# A helical minibinder against the dioxygenase BphC

## The target and its site

The target was BphC, a manganese-dependent 2,3-dihydroxybiphenyl 1,2-dioxygenase from *Geobacillus* genomosp. 3. Its site consisted of nonpolar strand residues bordered by loops and helices, and the binder was a 105-residue helical protein. All structures and binding effects described here were computed, and none was tested experimentally.

Target sequence: MTAEIAKFGHIALITPNLEKSVWFFRDIVGLEEVDRQGDTIFLRAWGDWEHHTLSLTPGNRARVDHIAWRTKRPEDVETFAEQLKAKGTEVQWIEPGEEKGQGKAIRFRLPNGYPFEIYYDVEKPKAPEGKKSRLKNNVYRPSYGIAPRRIDHVNVWTTNPSEIHQWLKDNMGFKMREYIRLNNGFVAGGWMSVTPLVHDIGVMVDPKGQPNRLHHFAYYLDNVTDILRAADILREHDITIEMGGPGRHGISQAFFLYVKDPGSGHRLELFSGGYLIFDPDWEPIEWQEHELQEGLIWYGPEMKPGGPMDDTTEC

Starting binder: SPEVRQMLQRIEQLLQRAREMIERGDLDEAIEELLQALREILRALREALKRNPRNPMVRSMLYRLLWMIALARMLIKRGDYDEAIEYLMELLREILQALEEALES

Modelled complex:
């Protein structure tokens, strides 16, 4: 049996201002605080059948501790470890419970330094006392905050995206869904998935030439109008909406809104729409250089230095 | 290297002319001067790769430059000339500094 990735499970972030980051993600975004372990706080989108989709740990500066992928089968964690070691990747085992709510996992770095984790066993959400739903799912949408349904994808920057696209394809089974090819043949970015989502991960060229930066991670909102409600909430709390407002990508066809966590500077994308791919014979969509406007920003926001096009956090 | 130093001098001249054009409001002409400076850098990077095809710093700078030029052209197509100029000026300043630091090592 070939080992398989099932989904993007969670992201573990380091923040220089834990109190502010918790306020942003828990109280403004509306993620449920589910656990604590030492100084680390664990949060979950209400619709995810996971222990957590985000963890926040204090540190000297904004960093990424790991980007975590759940396997399809429990034995796949060991199979990935063996296959990665056989190809020369240094693999660190994480013992059950070392990360709260999670069984054994492996951590490793991609060739460019992205910190990945692969796991399977994870505690599932429990209904609050007295709040068990007759819908029999332990999920419950909070009545406060933006309240996104689920974590959706991650977008990362590197010096040569094609090398990482190929690595993800060869080692984790990701498939290319959409990509940008410039006139000289250079592939500037690619959006890949293992799920029916249009992307679980996007990998693009870094405009500052750095090897491993986190551009954003995304939470999904059920309705496009929830993007507008999110903007109202952010504005009420004087949180800057990057690029001056929401917009739409041609790539994915999704509506989006970018906002930085004021505690860390990590960028969150609030994401709605986007097409799904169920067909096994899907052919990747190529965007050419003259189509960049349509691909990146179908309509919407401003493009200024110091924003989503050139400024982000390190992994 | 004398070739790198000569290239840096030409690029500085192009930047100075672009600044003068910006002050006069000749934004289209300023953009052309900035793009010409970037094309000269691209040419030099391609020549450097012919001599050493695996130089990771040169490859990274080439890919970065190709992408940023494409983004600047997208901004121009949108009519966002002030933003395009700002991106191009910042890009060129950063590249010149990186090349000067490489010369000193």
């Amino acid at each position: 049996m070939t080992a398989e990735i099932a989904k993007f499970g969670h992201i573990a972030l380091i923040t220089p201002n834990l109190e502010k980051s918790v306020w942003f993600f828990r109280d403004i975004v509306g993620l449920e605080e589910v656990d604590r372990q030492g100084d680390t706080i664990f949060l979950r989108a209400w619709g995810d059948w996971e222990h957590h989709t985000l963890s926040l740990t204090p540190g000297n500066r904004a960093r990424v501790d790991h980007i975590a992928w759940r396997t399809k089968r429990p034995e796949d964690v060991e199979t990935f470890a063996e296959q990665l070691k056989a190809k020369g990747t240094e693999v660190q085992w994480i013992e059950p419970g070392e990360e709260k709510g999670q069984g054994k996992a492996i951590r490793f770095r991609l060739p460019n330094g992205y910190p990945f984790e692969i796991y399977y066993d994870v505690e599932k959400p429990k209904a609050p006392e007295g709040k068990k739903s007759r819908l029999k799912n332990n999920v419950y949408r909070p009545s406060y905050g933006i309240a996104p349904r689920r974590i959706d994808h991650v977008n990362v920057w590197t010096t040569n995206p094609s090398e990482i696209h190929q690595w993800l394809k060869d080692n984790m089974g990701f498939k290319m869904r959409e990509y940008i090819r410039l006139n000289n043949g250079f592939v500037a970015g690619g959006w890949m998935s293992v799920t029916p989502l249009v992307h679980d991960i996007g990998v693009m060229v870094d405009p500052k030439g750095q090897p491993n930066r986190l551009h954003h991670f995304a939470y999904y909102l059920d309705n496009v109008t929830d993007i507008l409600r999110a903007a109202d909430i952010l504005r009420e709390h004087d949180i800057t909406i990057e690029m001056g407002g929401p917009g739409r990508h041609g790539i994915s066809q999704a509506f989006f809104l970018y906002v930085k966590d004021p505690g860390s500077g990590h960028r969150l994308e609030l994401f709605s729409g986007g097409y799904l791919i169920f067909d096994p014979d899907w052919e990747p969509i190529e965007w050419q250089e003259h189509e960049l406007q349509e691909g990146l920003i179908w309509y919407g926001p401003e493009m200024k230095p110091g924003g989503p096009m050139d400024d982000t956090t390190e992994c | 290297s004398p070739e790198v130093r000569q290239m840096l001098q030409r690029i500085e001249q192009l930047l100075q002319r672009a600044r003068e054009m910006i002050e006069r409001g000749d934004l289209d002409e300023a953009i052309e001067e900035l793009l010409q400076a970037l094309r000269e850098i691209l040419r030099a990077l391609r020549e450097a790769l012919k001599r050493n095809p695996r130089n990771p710093m040169v490859r990274s700078m080439l890919y970065r430059l190709l992408w940023m030029i494409a983004l600047a052209r997208m901004l121009i197509k949108r009519g966002d000339y002030d933003e395009a100029i700002e991106y191009l000026m910042e890009l060129l300043r950063e590249i010149l500094q990186a090349l000067e630091e490489a010369l000193e090592s």

Helix 3 of the binder supplied most of the initial contacts. Its Trp67 lay among target residues Ile180, Leu182, Ala188, Met204, Val205 and Leu292, while Tyr87 on helix 4 reached the target's Pro305 loop. Each variant was built from and compared with the best design so far, called the reference.

## Helix 4 and the Pro305 loop

When Lys50→Glu, Glu86→Arg and Leu91→Ile were introduced, the predicted complex was about as tight as before. None of these positions touched the target steadily, before or after. New contacts appeared elsewhere, including a salt bridge from binder Glu90 to target Lys208, but the starting design remained the reference.

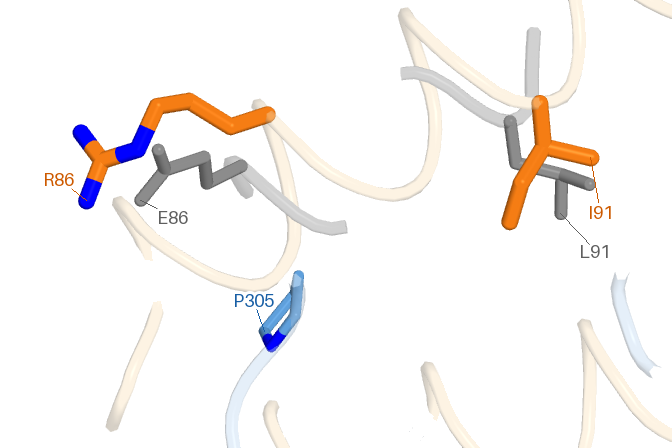
Glu86→Arg and Leu91→Ile are shown with target Pro305, with old side chains in gray, new ones in orange and target residues in blue. Each close-up shows one of several predicted models, with close polar atoms joined by dashes; a bond that most other predictions lack is treated as absent in the text.

Relative to the reference, Lys50→Glu alone gave an equivalent predicted binder. This helix 2 position had no lasting target contact with either charge, and the swap was set aside.

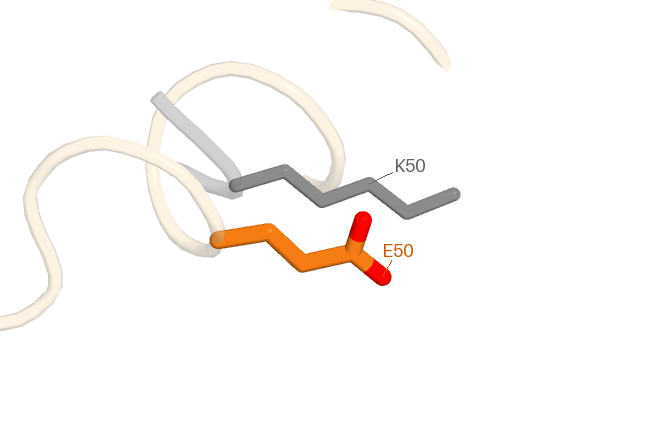
Lys50→Glu is shown, with no target residue close enough to draw.

The predicted affinity of the Glu86→Arg, Tyr87→Phe variant increased. Binder Tyr87 had rested against target Pro305 and Met309, whereas Phe87 lay against Pro305 and Gly306. Losing the hydroxyl may have let the ring settle better on this loop. Arg86 made no steady contact and had appeared in a neutral variant, so Phe87 was the likelier contributor, although it was not tested alone. Both swaps entered the reference.

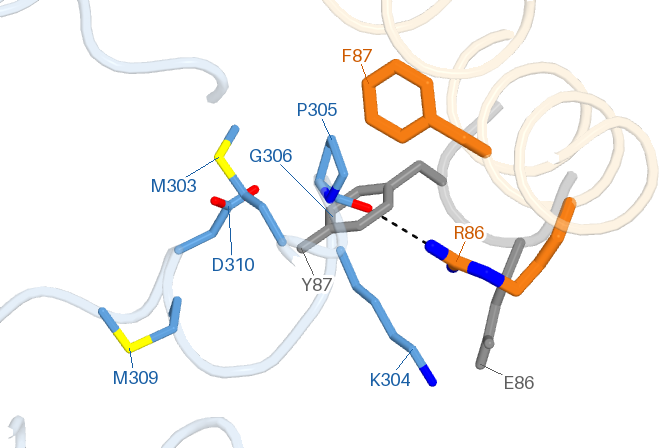
Tyr87→Phe and Glu86→Arg are shown with target Met303, Lys304, Pro305, Gly306, Met309 and Asp310.

Comparing a variant carrying Gln36→Arg, Asn55→Asp, Met68→Ala and Phe87→Tyr with the reference gave the predicted advantage to the reference. Ala68 lost methionine's contact with target Pro207, and Tyr87 traded target Gly306 for Met309. Hydrogen bonds from binder Lys77 and Arg78 to target His290 and Gln293 also disappeared. Positions 36 and 55 made no steady contacts, but the loss could not be assigned to one swap.

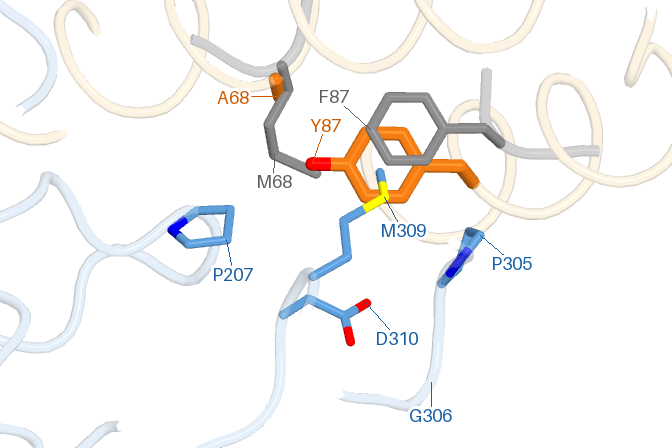
Phe87→Tyr and Met68→Ala are shown with target Pro207, Pro305, Gly306, Met309 and Asp310.

## Helix 1 and the approach to helix 3

Introducing Met7→Leu, Asn55→Asp and Val58→Ile left predicted binding essentially intact. Neither the old nor the new side chains engaged the target steadily, and the swaps were not kept.

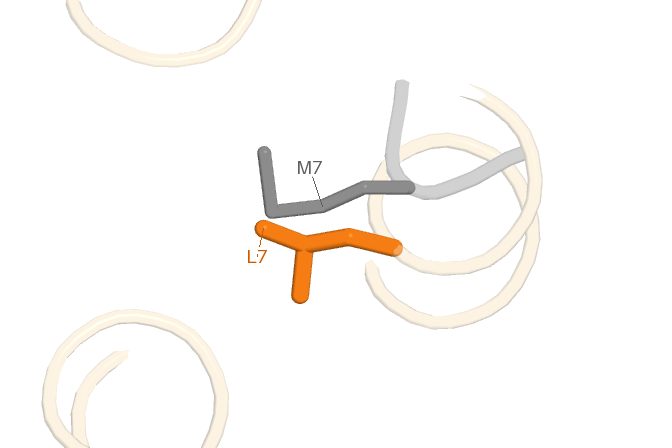
Met7→Leu is shown, with no target residue within drawing range.

With Asn55→Asp alone, the modelled complex stayed about as strong as before. This loop position remained out of steady contact, although binder Glu83 now met target Pro305. The reference was unchanged.

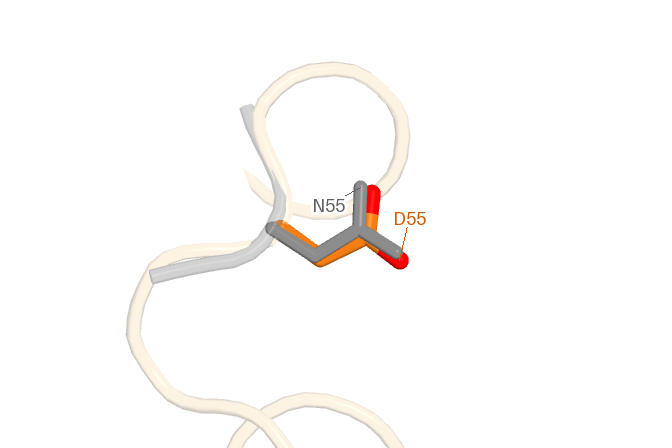
Asn55→Asp is shown, with no target residue near enough to include.

## Helix 3 and the surface around Glu289

When Arg73→Lys was introduced, the predicted complex was probably weaker. Binder Arg73 had formed a salt bridge with target Glu289, which lysine only grazed. The charge was conserved, so arginine's longer reach and broad guanidinium group may have mattered. Arg73 was retained.

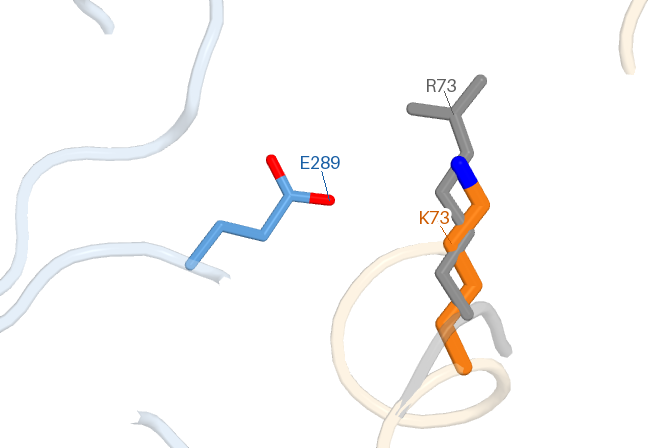
Arg73→Lys is shown with target Glu289.

Relative to the reference, Gln13→Arg, Arg46→Glu and Lys77→Arg made a better predicted binder. Lys77 had donated a hydrogen bond to the backbone of target His290. Arg77 instead bonded to the Glu289 backbone and lay against His290, a plausible source of the gain. However, binder position 46 also lost a marginal contact with target Asn184, and position 13 gained a charge outside the interface. The effects were not separated, and all three swaps were carried forward.

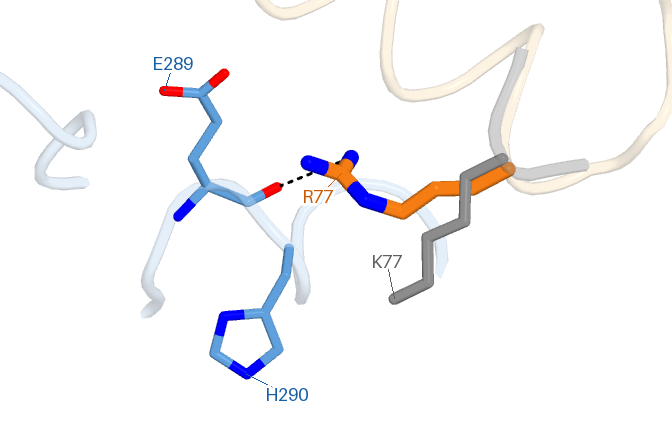
Lys77→Arg is shown with target Glu289 and His290.

The predicted affinity of the Tyr63→Thr, Met74→Thr variant decreased sharply. Thr63 kept tyrosine's contact with target Phe186 and bonded to the Thr159 backbone, but lost Asn160. Thr74 touched target Gln293 and Met303 but lost methionine's contact with Leu292. Threonine is short, β-branched and poorly suited to helices, so either swap could have impaired packing or helix stability. Neither was kept.

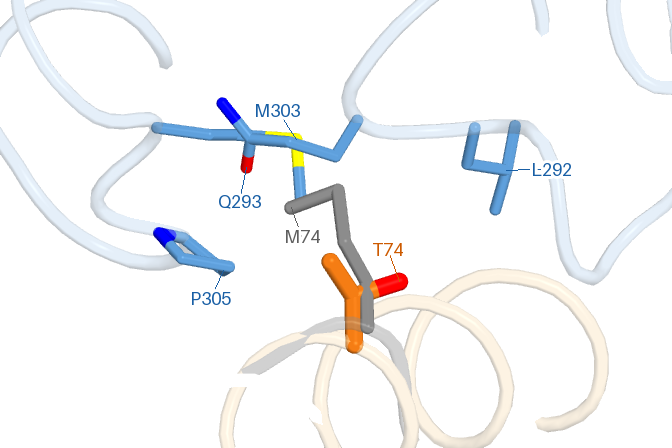
Met74→Thr is shown with target Leu292, Gln293, Met303 and Pro305.

## The Pro207 and Pro305 loops

Comparing the Gln6→Glu, Asn55→Asp, Met68→Ala variant with the reference gave a tie in predicted binding. Positions 6 and 55 had no steady contacts, and Ala68 again fell short of target Pro207. That contact seemed dispensable, though gains elsewhere, such as binder Leu75 meeting target Met309, may have compensated. The reference stood.

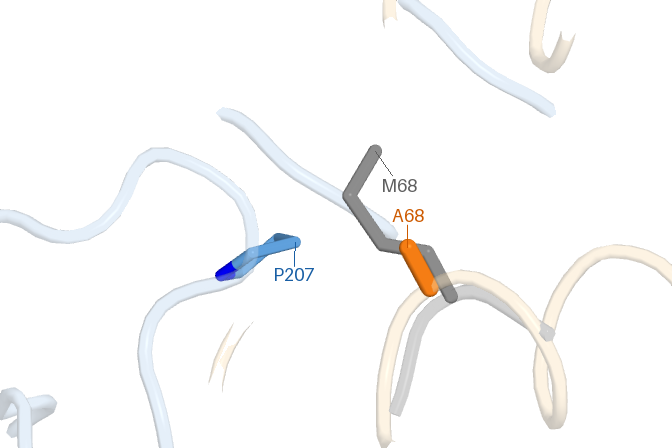
Met68→Ala is shown with target Pro207.

Introducing Gln36→Arg and Phe87→Tyr lowered predicted binding. Tyr87 again exchanged target Gly306 for Met309, while binder Leu75 lost target Pro305 and binder Ser60 lost its hydrogen bond to target Gly209. This supported a preference for phenylalanine, although the noncontacting Arg36 accompanied both returns to tyrosine and could not be excluded as a cause. Both swaps were dropped.

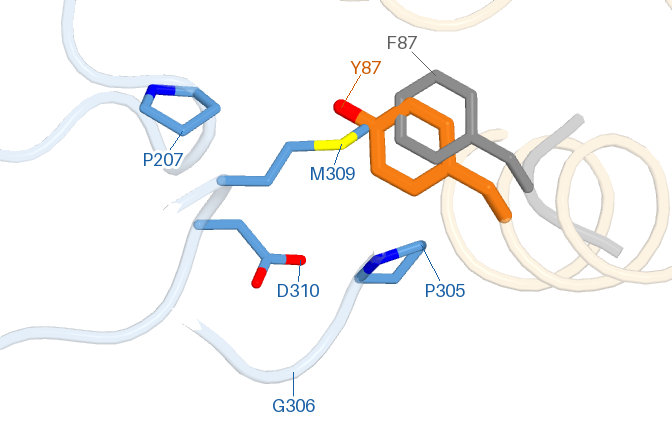
Phe87→Tyr is shown with target Pro207, Pro305, Gly306, Met309 and Asp310.

Owing to Lys50→Glu and Met68→Ala together, the modelled complex strengthened slightly. Glu50 had no steady partner and Ala68 gave up target Pro207, so the contacts did not explain the gain. This variant became the reference.

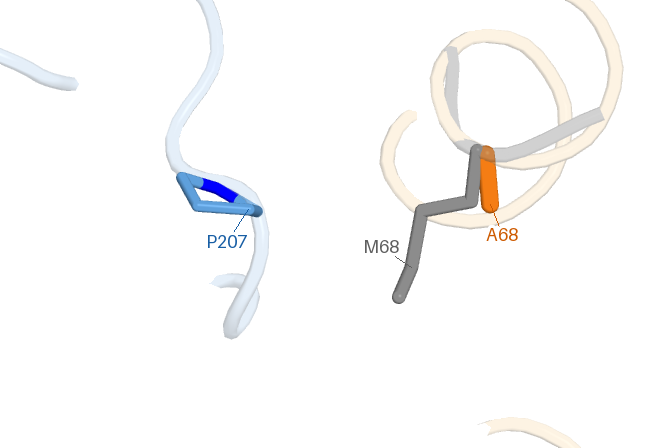
Met68→Ala is shown beside target Pro207.

## The contact faces of helices 3 and 4

When Arg77→Tyr and Glu90→Tyr were introduced, the predicted complex was far weaker. Tyr77 reproduced neither arginine's hydrogen bond to target Glu289 nor its contact with His290. Binder position 90 merely exchanged a glancing contact with target Gly306 for similarly faint ones with Lys208 and Asp310. Losing Arg77 was therefore the likelier, though unproven, cause. Neither swap was adopted.

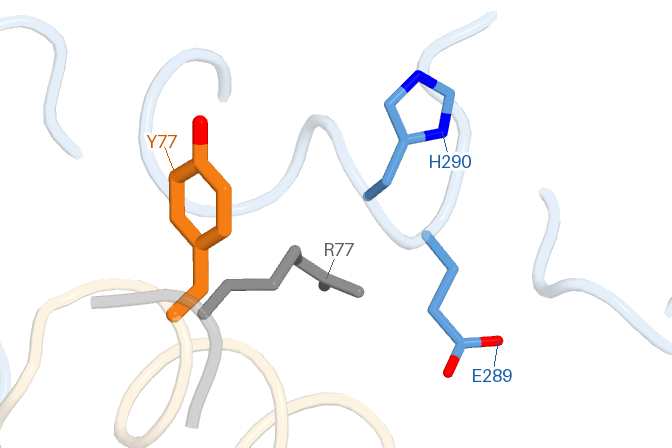
Arg77→Tyr is shown with target Glu289 and His290.

Relative to the reference, Leu71→His, Met74→Gln and Glu90→Thr made a far poorer predicted binder. Previously, Leu71 had rested on target Pro305, Met74 had covered Leu292 and Gln293, and Glu90 had brushed Gly306. The variant could not be placed reliably on the target, so its contacts were unknown. Making two nonpolar contact residues polar may have disrupted the interface, and the reference was retained.

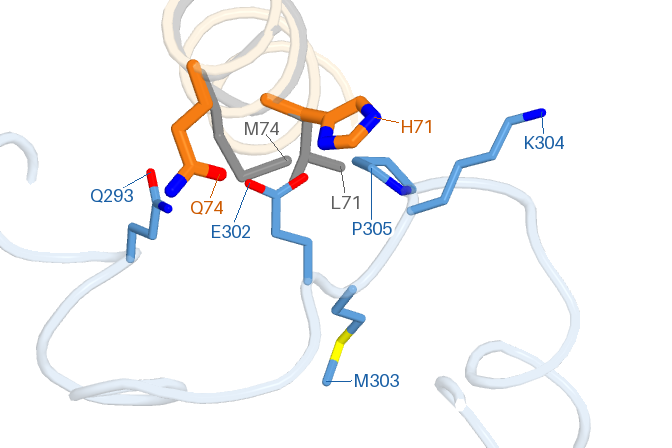
Met74→Gln and Leu71→His are shown with target Gln293, Glu302, Met303, Lys304 and Pro305, with the old binder laid onto the new pose.

## The whole interface

The best design was the reference established by Lys50→Glu and Met68→Ala, which also carried Gln13→Arg, Arg46→Glu, Lys77→Arg, Glu86→Arg and Tyr87→Phe. Its predicted binding was far better than that of the starting design, and its interface was modelled with confidence.

Final binder: SPEVRQMLQRIERLLQRAREMIERGDLDEAIEELLQALREILRALEEALERNPRNPMVRSMLYRLLWAIALARMLIRRGDYDEAIRFLMELLREILQALEEALES

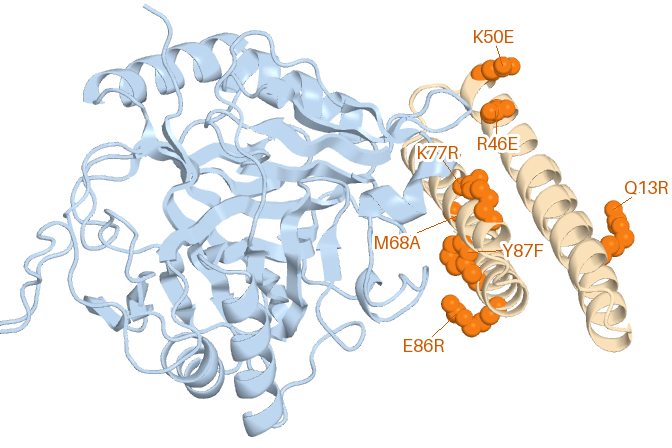
The final complex is shown with the target in pale blue, the binder in pale orange and side chains that differ from the start as orange spheres.

The predictions favored a helix with a nonpolar center and polar edges. Binder Trp67 occupied the target's Leu182, Ala188, Met204 and Val205 patch, flanked by binder Leu66 and Ala70. At the edges, binder Ser60, Arg64 and Arg86 bonded to the target backbone, while Arg59 and Arg78 paired with target Glu163 and Glu302. Of these positions, only 86 was varied.

Among the alternatives tried, mostly in combination, the predictions favored aromatic Tyr63 against target Phe186, nonpolar Leu71 and Met74 against Pro305 and Leu292, and Phe87 against Pro305 and Gly306. Near target Glu289, they favored arginine at binder position 77 and probably at 73, while a small side chain sufficed at 68. They disfavored variants that put threonine at 63 and 74, polar residues at 71 and 74, or tyrosine at 77 or 87.